Side-chain chemistry of a minibinder against a halobacterial thioredoxin

A surface that mixes charged groups, nonpolar side chains and exposed loop backbone poses a chemical problem, because a partner must cover the nonpolar parts while compensating polar groups for the water they lose. The site studied here, on a thiol-disulfide isomerase or thioredoxin from Halobacteria, was of this kind. All structures and binding outcomes were computational estimates, and none was measured.

The target sequence was: MSTRSDGKPVRLADADELDDLLAAEPLVLLELYTNGCGKCQAMEPVIGTVARVTDATVAMANPGDDMTLLDRFEVRSTPTFVLLRDGEQVATLADGFVETDRMVTFVESGGESER

The starting binder, of 73 residues, was: QDYRTARRYFLLNKKEFEDFVRANAHLSKDAHFDKSMAFAEELLDKFRRQGVSPMAVLIAKRMFLLPYIEMNQ

Co-folded model of the target and the binder:
Amino acid sequence: MSTRSDGKPVRLADADELDDLLAAEPLVLLELYTNGCGKCQAMEPVIGTVARVTDATVAMANPGDDMTLLDRFEVRSTPTFVLLRDGEQVATLADGFVETDRMVTFVESGGESER
Amino acid sequence: QDYRTARRYFLLNKKEFEDFVRANAHLSKDAHFDKSMAFAEELLDKFRRQGVSPMAVLIAKRMFLLPYIEMNQ
């Protein structure tokens, strides 16, 4: 059983698993990545830290495994980060590598400040 | 079947699309995306005119978008 205190993001196989997660978790940071994406790989320690220090459940999904994710999240580049609160997309960030303090700020302020 | 029809069309046009994406790689990130997707839409218009289902067109669009993302990351 994984918890936020262990700092391990959840890997999702498809949109159905994402929907199950969103039904169970009030705040989700979703990374959309692709295989061979160096910036996505570089973000691993950052999103691990976010999972440990914020209230967000961190999840990862690859549009190569389910191309419906491309339309749903309007993916144009990877990594793309989507913040979801109560199943609703409240913010998106697609700036390549993002430092830990900026990602923590995005999670803690992005959804509330944009309503 | 929509997936097979879309995949065949994508593979026939893949090189032309990728060459276009590479030729415009000097543009800003947003301009490059917009121009590349406009070219994909030209190819998709030709696909639509073959009388294929709207789902086949949507699948082909995703197939053009995914390699764009992979080429630019």

In the starting model, the binder's third helix laid R62, M63, L65 and L66 against target G64, M67, T68 and L70, with R62 also forming a salt bridge to target D71. Binder I69 rested against the target loop from V75 to T78, while D30 and F33, on the binder's second helix, met target R76. Each variant carried two binder mutations and was compared with the incumbent, the best design up to that point. Mutations were retained only when the variant displaced it.

The variant with F39L and D45N scored below the starting design. Neither second-helix position made steady contact with the target before or after mutation, so the contacts did not explain the loss.

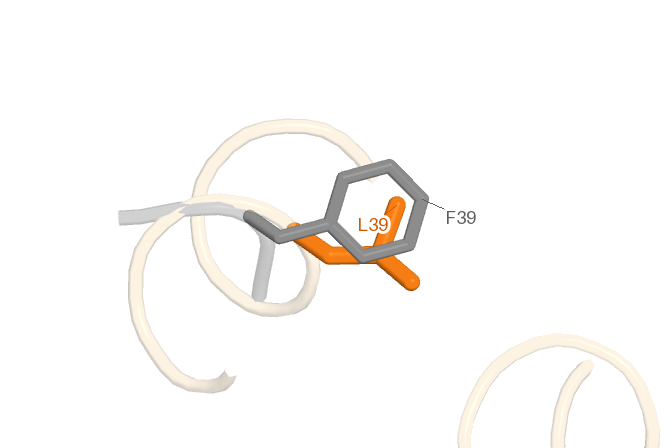
F39L is shown with the old side chain gray and the new one orange; target residues, blue in close-ups, are too distant to appear here. Only one of the repeated predictions is pictured each time, with dashes for its possible hydrogen bonds; the text follows the consensus of the predictions, so the two can differ.

R62Q with L65T was predicted to be strongly deleterious. The original residues had covered target M67, T68 and L70 and paired with D71, whereas the variant could not be placed reliably. Loss of the charge, of nonpolar surface, or of both may have been responsible.

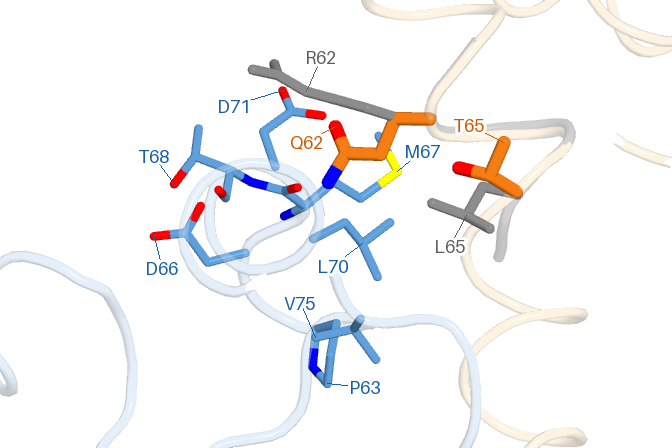
R62Q and L65T are overlaid on the incumbent's pose, near target M67, T68, L70 and D71.

D30N and R62M gave a poorer predicted binder. Binder N30 only grazed target R76, and M62 lay against target L70 and D71 with no charge to offer. Both salt bridges were gone, suggesting that neutral groups of similar reach were inadequate substitutes.

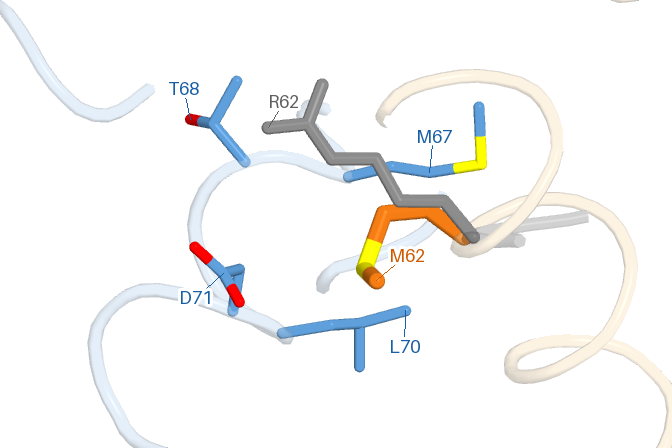
R62M is shown with target M67, T68, L70 and D71.

Combining D34P with L58M was predicted to destabilize the complex greatly. Binder D34 and L58 had only brushed target R76 and D71, respectively, yet no dependable binding arrangement emerged. Proline lacks a backbone amide hydrogen and may have distorted the second helix, although its effect was not isolated.

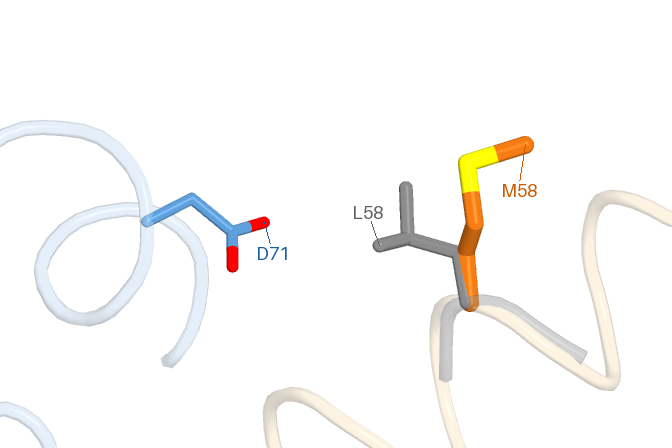
L58M is overlaid on the incumbent's pose beside target D71.

L58R together with Q73N was predicted to be neutral, and neither was retained. Marginal contacts gave way to a salt bridge from binder R58 to target D71 and a hydrogen bond from the terminal N73 to target T34. N73 also met target C37, and binder L66 reached target P63. Added contacts thus did not guarantee a better prediction.

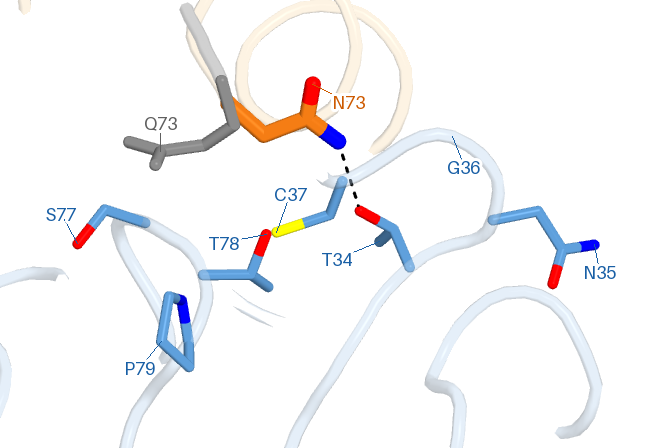
Q73N is shown with target T34 to C37 and S77 to P79.

The R62G and Q73F variant scored far below the incumbent. Its position on the target was uncertain, so no new contacts could be assigned. Glycine removed the side chain that had paired with target D71 and may also have loosened the helix, while phenylalanine replaced a residue that had scarcely reached target T78.

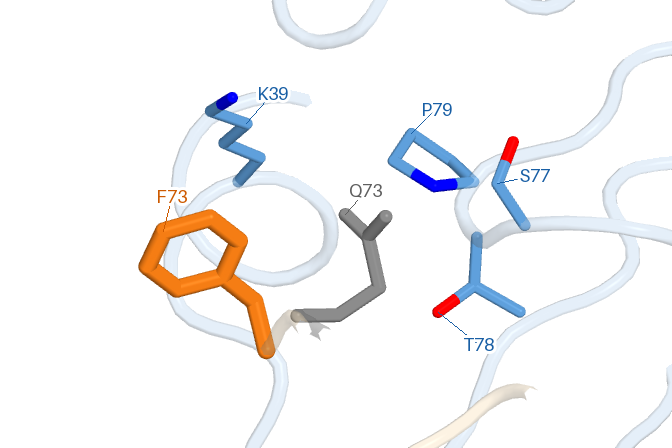
Q73F is shown with target K39, S77, T78 and P79.

R62N with M63F was a much poorer predicted binder. Both original side chains had leaned on target M67, and the variant found no convincing placement. Asparagine, short and neutral, probably could not reproduce the arginine's reach to target D71.

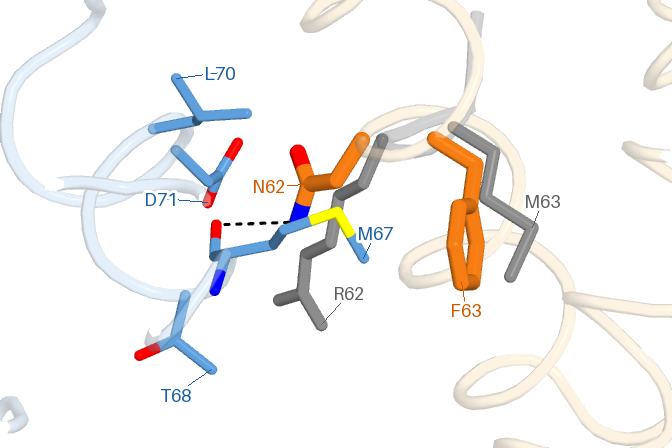
R62N and M63F are shown with target M67, T68, L70 and D71.

M63F with P67N scored far above the starting design and became the incumbent. Binder F63 kept the methionine's contact with target M67, and position 67 of the binder had no steady partner in either form. Farther along, binder Q73 gained hydrogen bonds to the backbone of target N35 and G36. Removing a proline from the third helix may have repositioned the terminus, and the aromatic ring may have suited the target methionine, but these contributions were not separated.

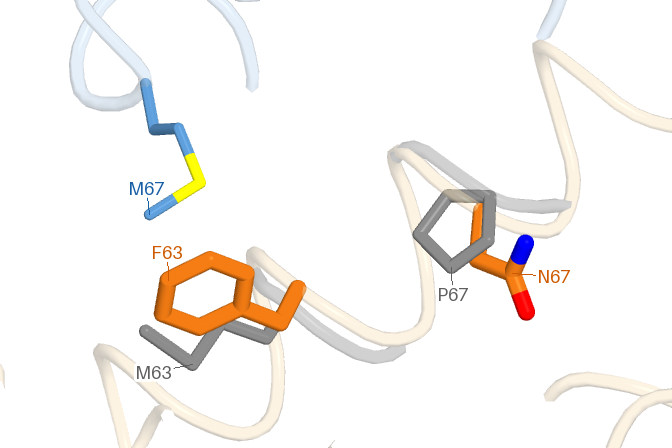
M63F and P67N are shown with target M67.

On this new background, F33N and F63V were predicted to be highly deleterious. Binder N33 stayed against target R76 and added a hydrogen bond, and V63 still touched target M67, but binder L66 lost target G64. Both replacements offered less nonpolar surface, and valine is a weak helix former, either of which might have outweighed the new bond.

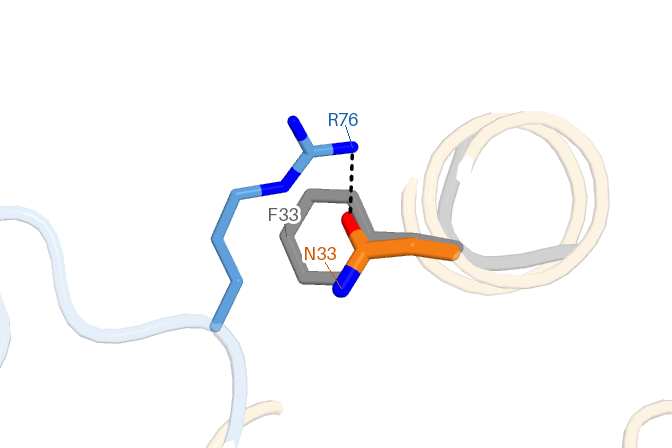
F33N is shown beside target R76.

I59L and I69M produced a far poorer predicted binder. Binder I59 had been peripheral to target M67, whereas I69 had nestled against target V75, R76 and S77. The variant had no trustworthy pose, possibly because flexible methionine fitted that loop less well than compact, branched isoleucine.

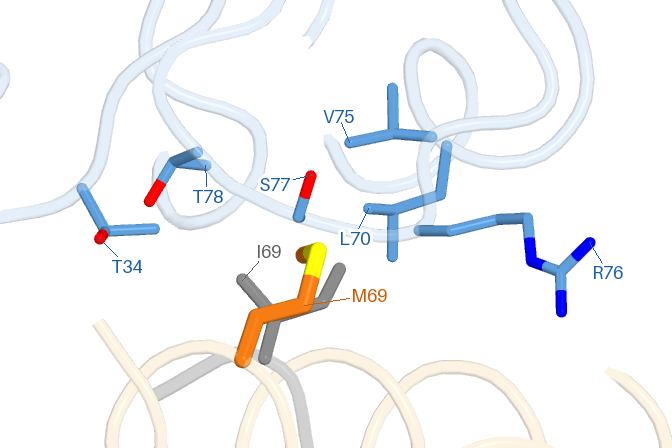
I69M is shown with target T34, L70 and V75 to T78.

The pairing of R62F and Q73M was predicted to destabilize the complex severely. Binder F62 covered target M67, L70 and D71 without the salt bridge, and M73 touched target G36 and C37 without the glutamine's hydrogen bonds to T34, N35 and G36. Binder D30 regained a bridge to target R76 that the incumbent lacked, but this apparently could not offset the lost polar interactions.

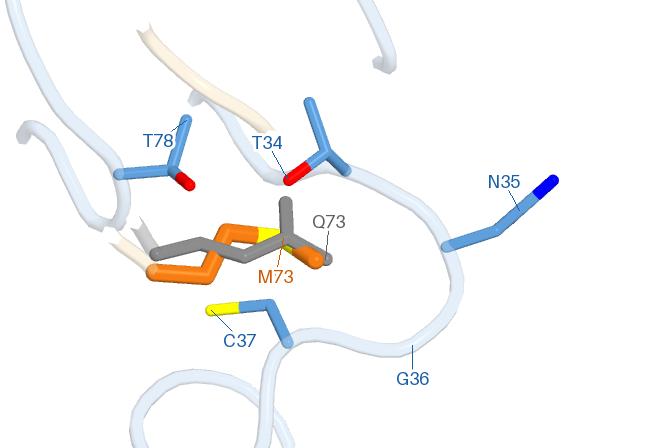
Q73M is shown with target T34 to C37 and T78.

With I59Y and L66H, the design scored far below the incumbent. Binder Y59 lost the isoleucine's slight contact with target M67, while H66 kept the leucine's partners, target G64 and M67. The contacts explained little, although burying a polar ring against methionine could have been costly.

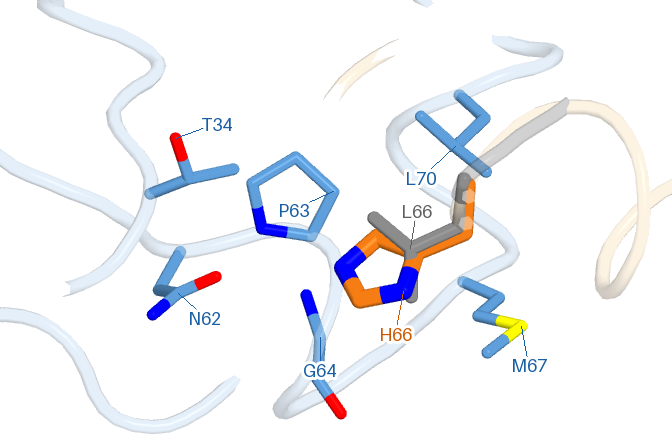
L66H is shown with target residues including P63, G64, M67 and L70.

N13H with L65T was predicted to be beneficial, and both were carried forward. Position 13, on the binder's first helix, had no steady target contact before or after, and T65 touched target L70 as leucine had. Elsewhere, binder K29 gained hydrogen bonds to target S77 and the backbone of A94, and binder D30 paired with target R76. The smaller threonine may have let the second helix settle closer. Its acceptance here also pointed to R62Q as the likelier liability in their earlier pairing, though the background differed.

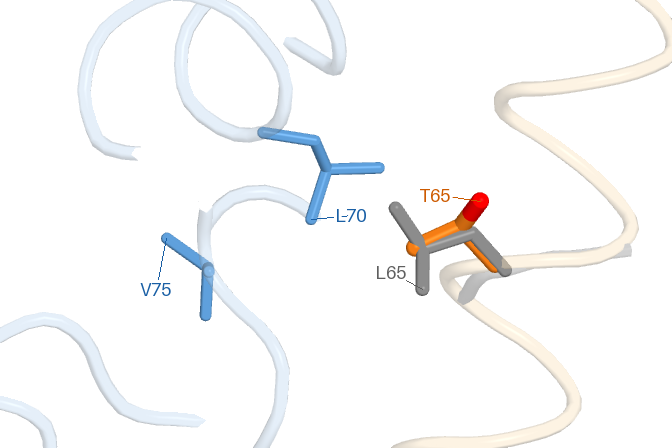
L65T is shown with target L70 and V75.

D30A and Y68N made a much poorer predicted binder than the new incumbent. Alanine could not maintain the salt bridge to target R76, and binder N68 lost the tyrosine's glancing contact with that arginine. The hydrogen bonds from binder K29 also disappeared, as did the contact of I69 with target T78, suggesting that interactions along this loop depended on one another.

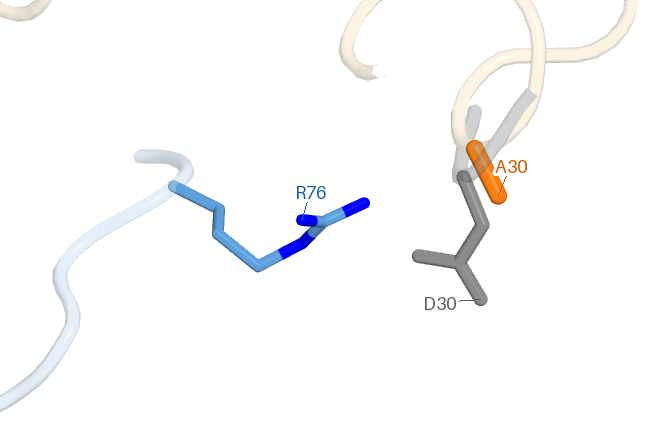
D30A is shown beside target R76.

Y3L combined with D30W was predicted to be strongly deleterious. Binder position 3 lost a faint contact with target M67, and W30 lay against target R76 in place of the salt bridge. Binder D34 lost the bridge it made to R76 in the incumbent, and K29 released target S77. Aromatic rings can stack on arginine, but here that seemed a poor exchange for charge pairing.

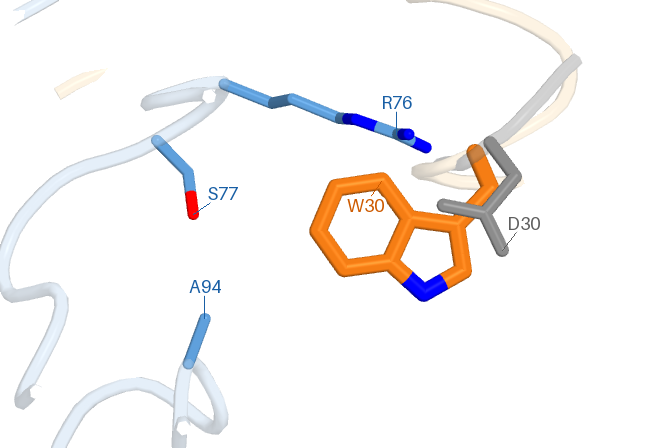
D30W is shown with target R76, S77 and A94.

The L58R and I69E variant scored far below the incumbent. No reliable complex was obtained. Since L58R had appeared in a neutral variant, suspicion fell on the glutamate, whose charge would be costly to bury where isoleucine had lain against target V75 to T78, even with R76 nearby.

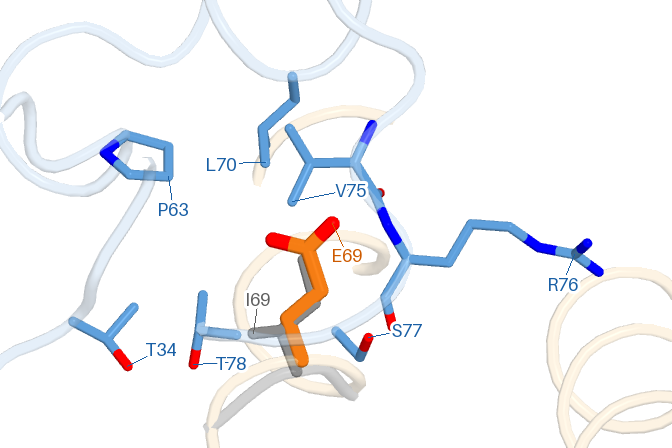
I69E is overlaid on the incumbent's pose, near target L70 and V75 to T78.

D34Q and L58N were predicted to destabilize the complex greatly. Binder Q34 gave up the salt bridge to target R76, N58 lost a marginal contact with target D71, and K29 again lost its hydrogen bonds. The pattern was consistent with the acidic residues holding the second helix in place.

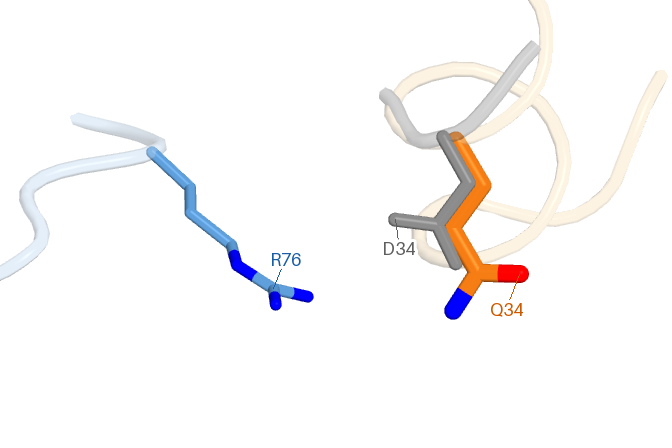
D34Q is shown beside target R76.

F63I with Q73H scored about level with the incumbent, which was kept. Binder I63 preserved the contact with target M67. H73 still touched target C37 and hydrogen-bonded to T34 and the G36 backbone, though no longer to N35. A sizeable nonpolar group and a hydrogen-bonding group, respectively, appeared sufficient at these positions.

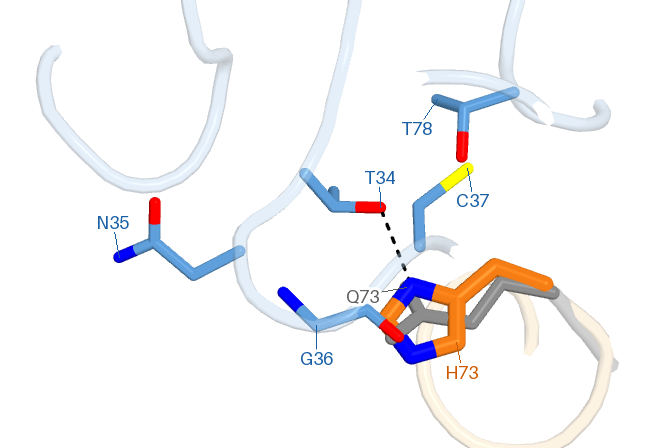
Q73H is shown with target T34 to C37 and T78.

The best design overall carried N13H, M63F, L65T and P67N. It was a far better predicted binder than the starting design, and its interface was modelled with confidence.

Its sequence was: QDYRTARRYFLLHKKEFEDFVRANAHLSKDAHFDKSMAFAEELLDKFRRQGVSPMAVLIAKRFFTLNYIEMNQ

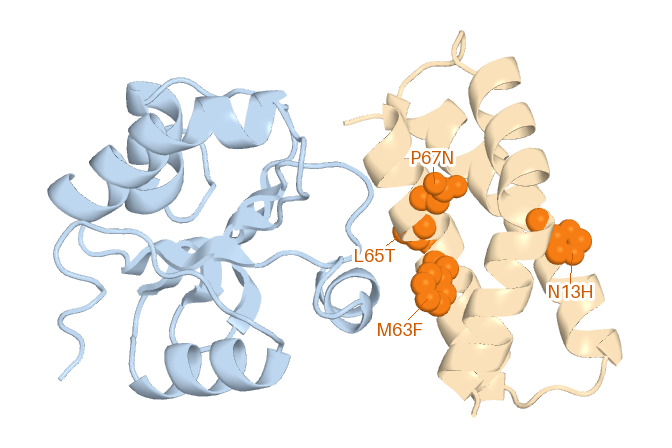
The whole complex is shown with the target pale blue, the binder pale orange and the side chains that differ from the start as orange spheres.

Because mutations came in pairs, the preferences of single positions remained inferences. The predictions favored complementary charges around a nonpolar center. Binder R62 paired with target D71, and every variant that replaced it scored lower. Binder D30 and D34 engaged target R76, with aromatic F33 alongside and K29 donating hydrogen bonds to target S77 and A94. In the center, the models favored phenylalanine or isoleucine at binder position 63 and leucine at 66 against target M67, and isoleucine at 69 against the target's V75 to T78 loop. Threonine sufficed at binder position 65, and position 73 suited glutamine or histidine, which could hydrogen-bond to the target's T34 to G36 segment. The predictions argued against neutralizing the salt bridges, placing polar or charged groups at binder positions 66 and 69, making the terminus nonpolar, or putting proline or glycine within the contacting helices.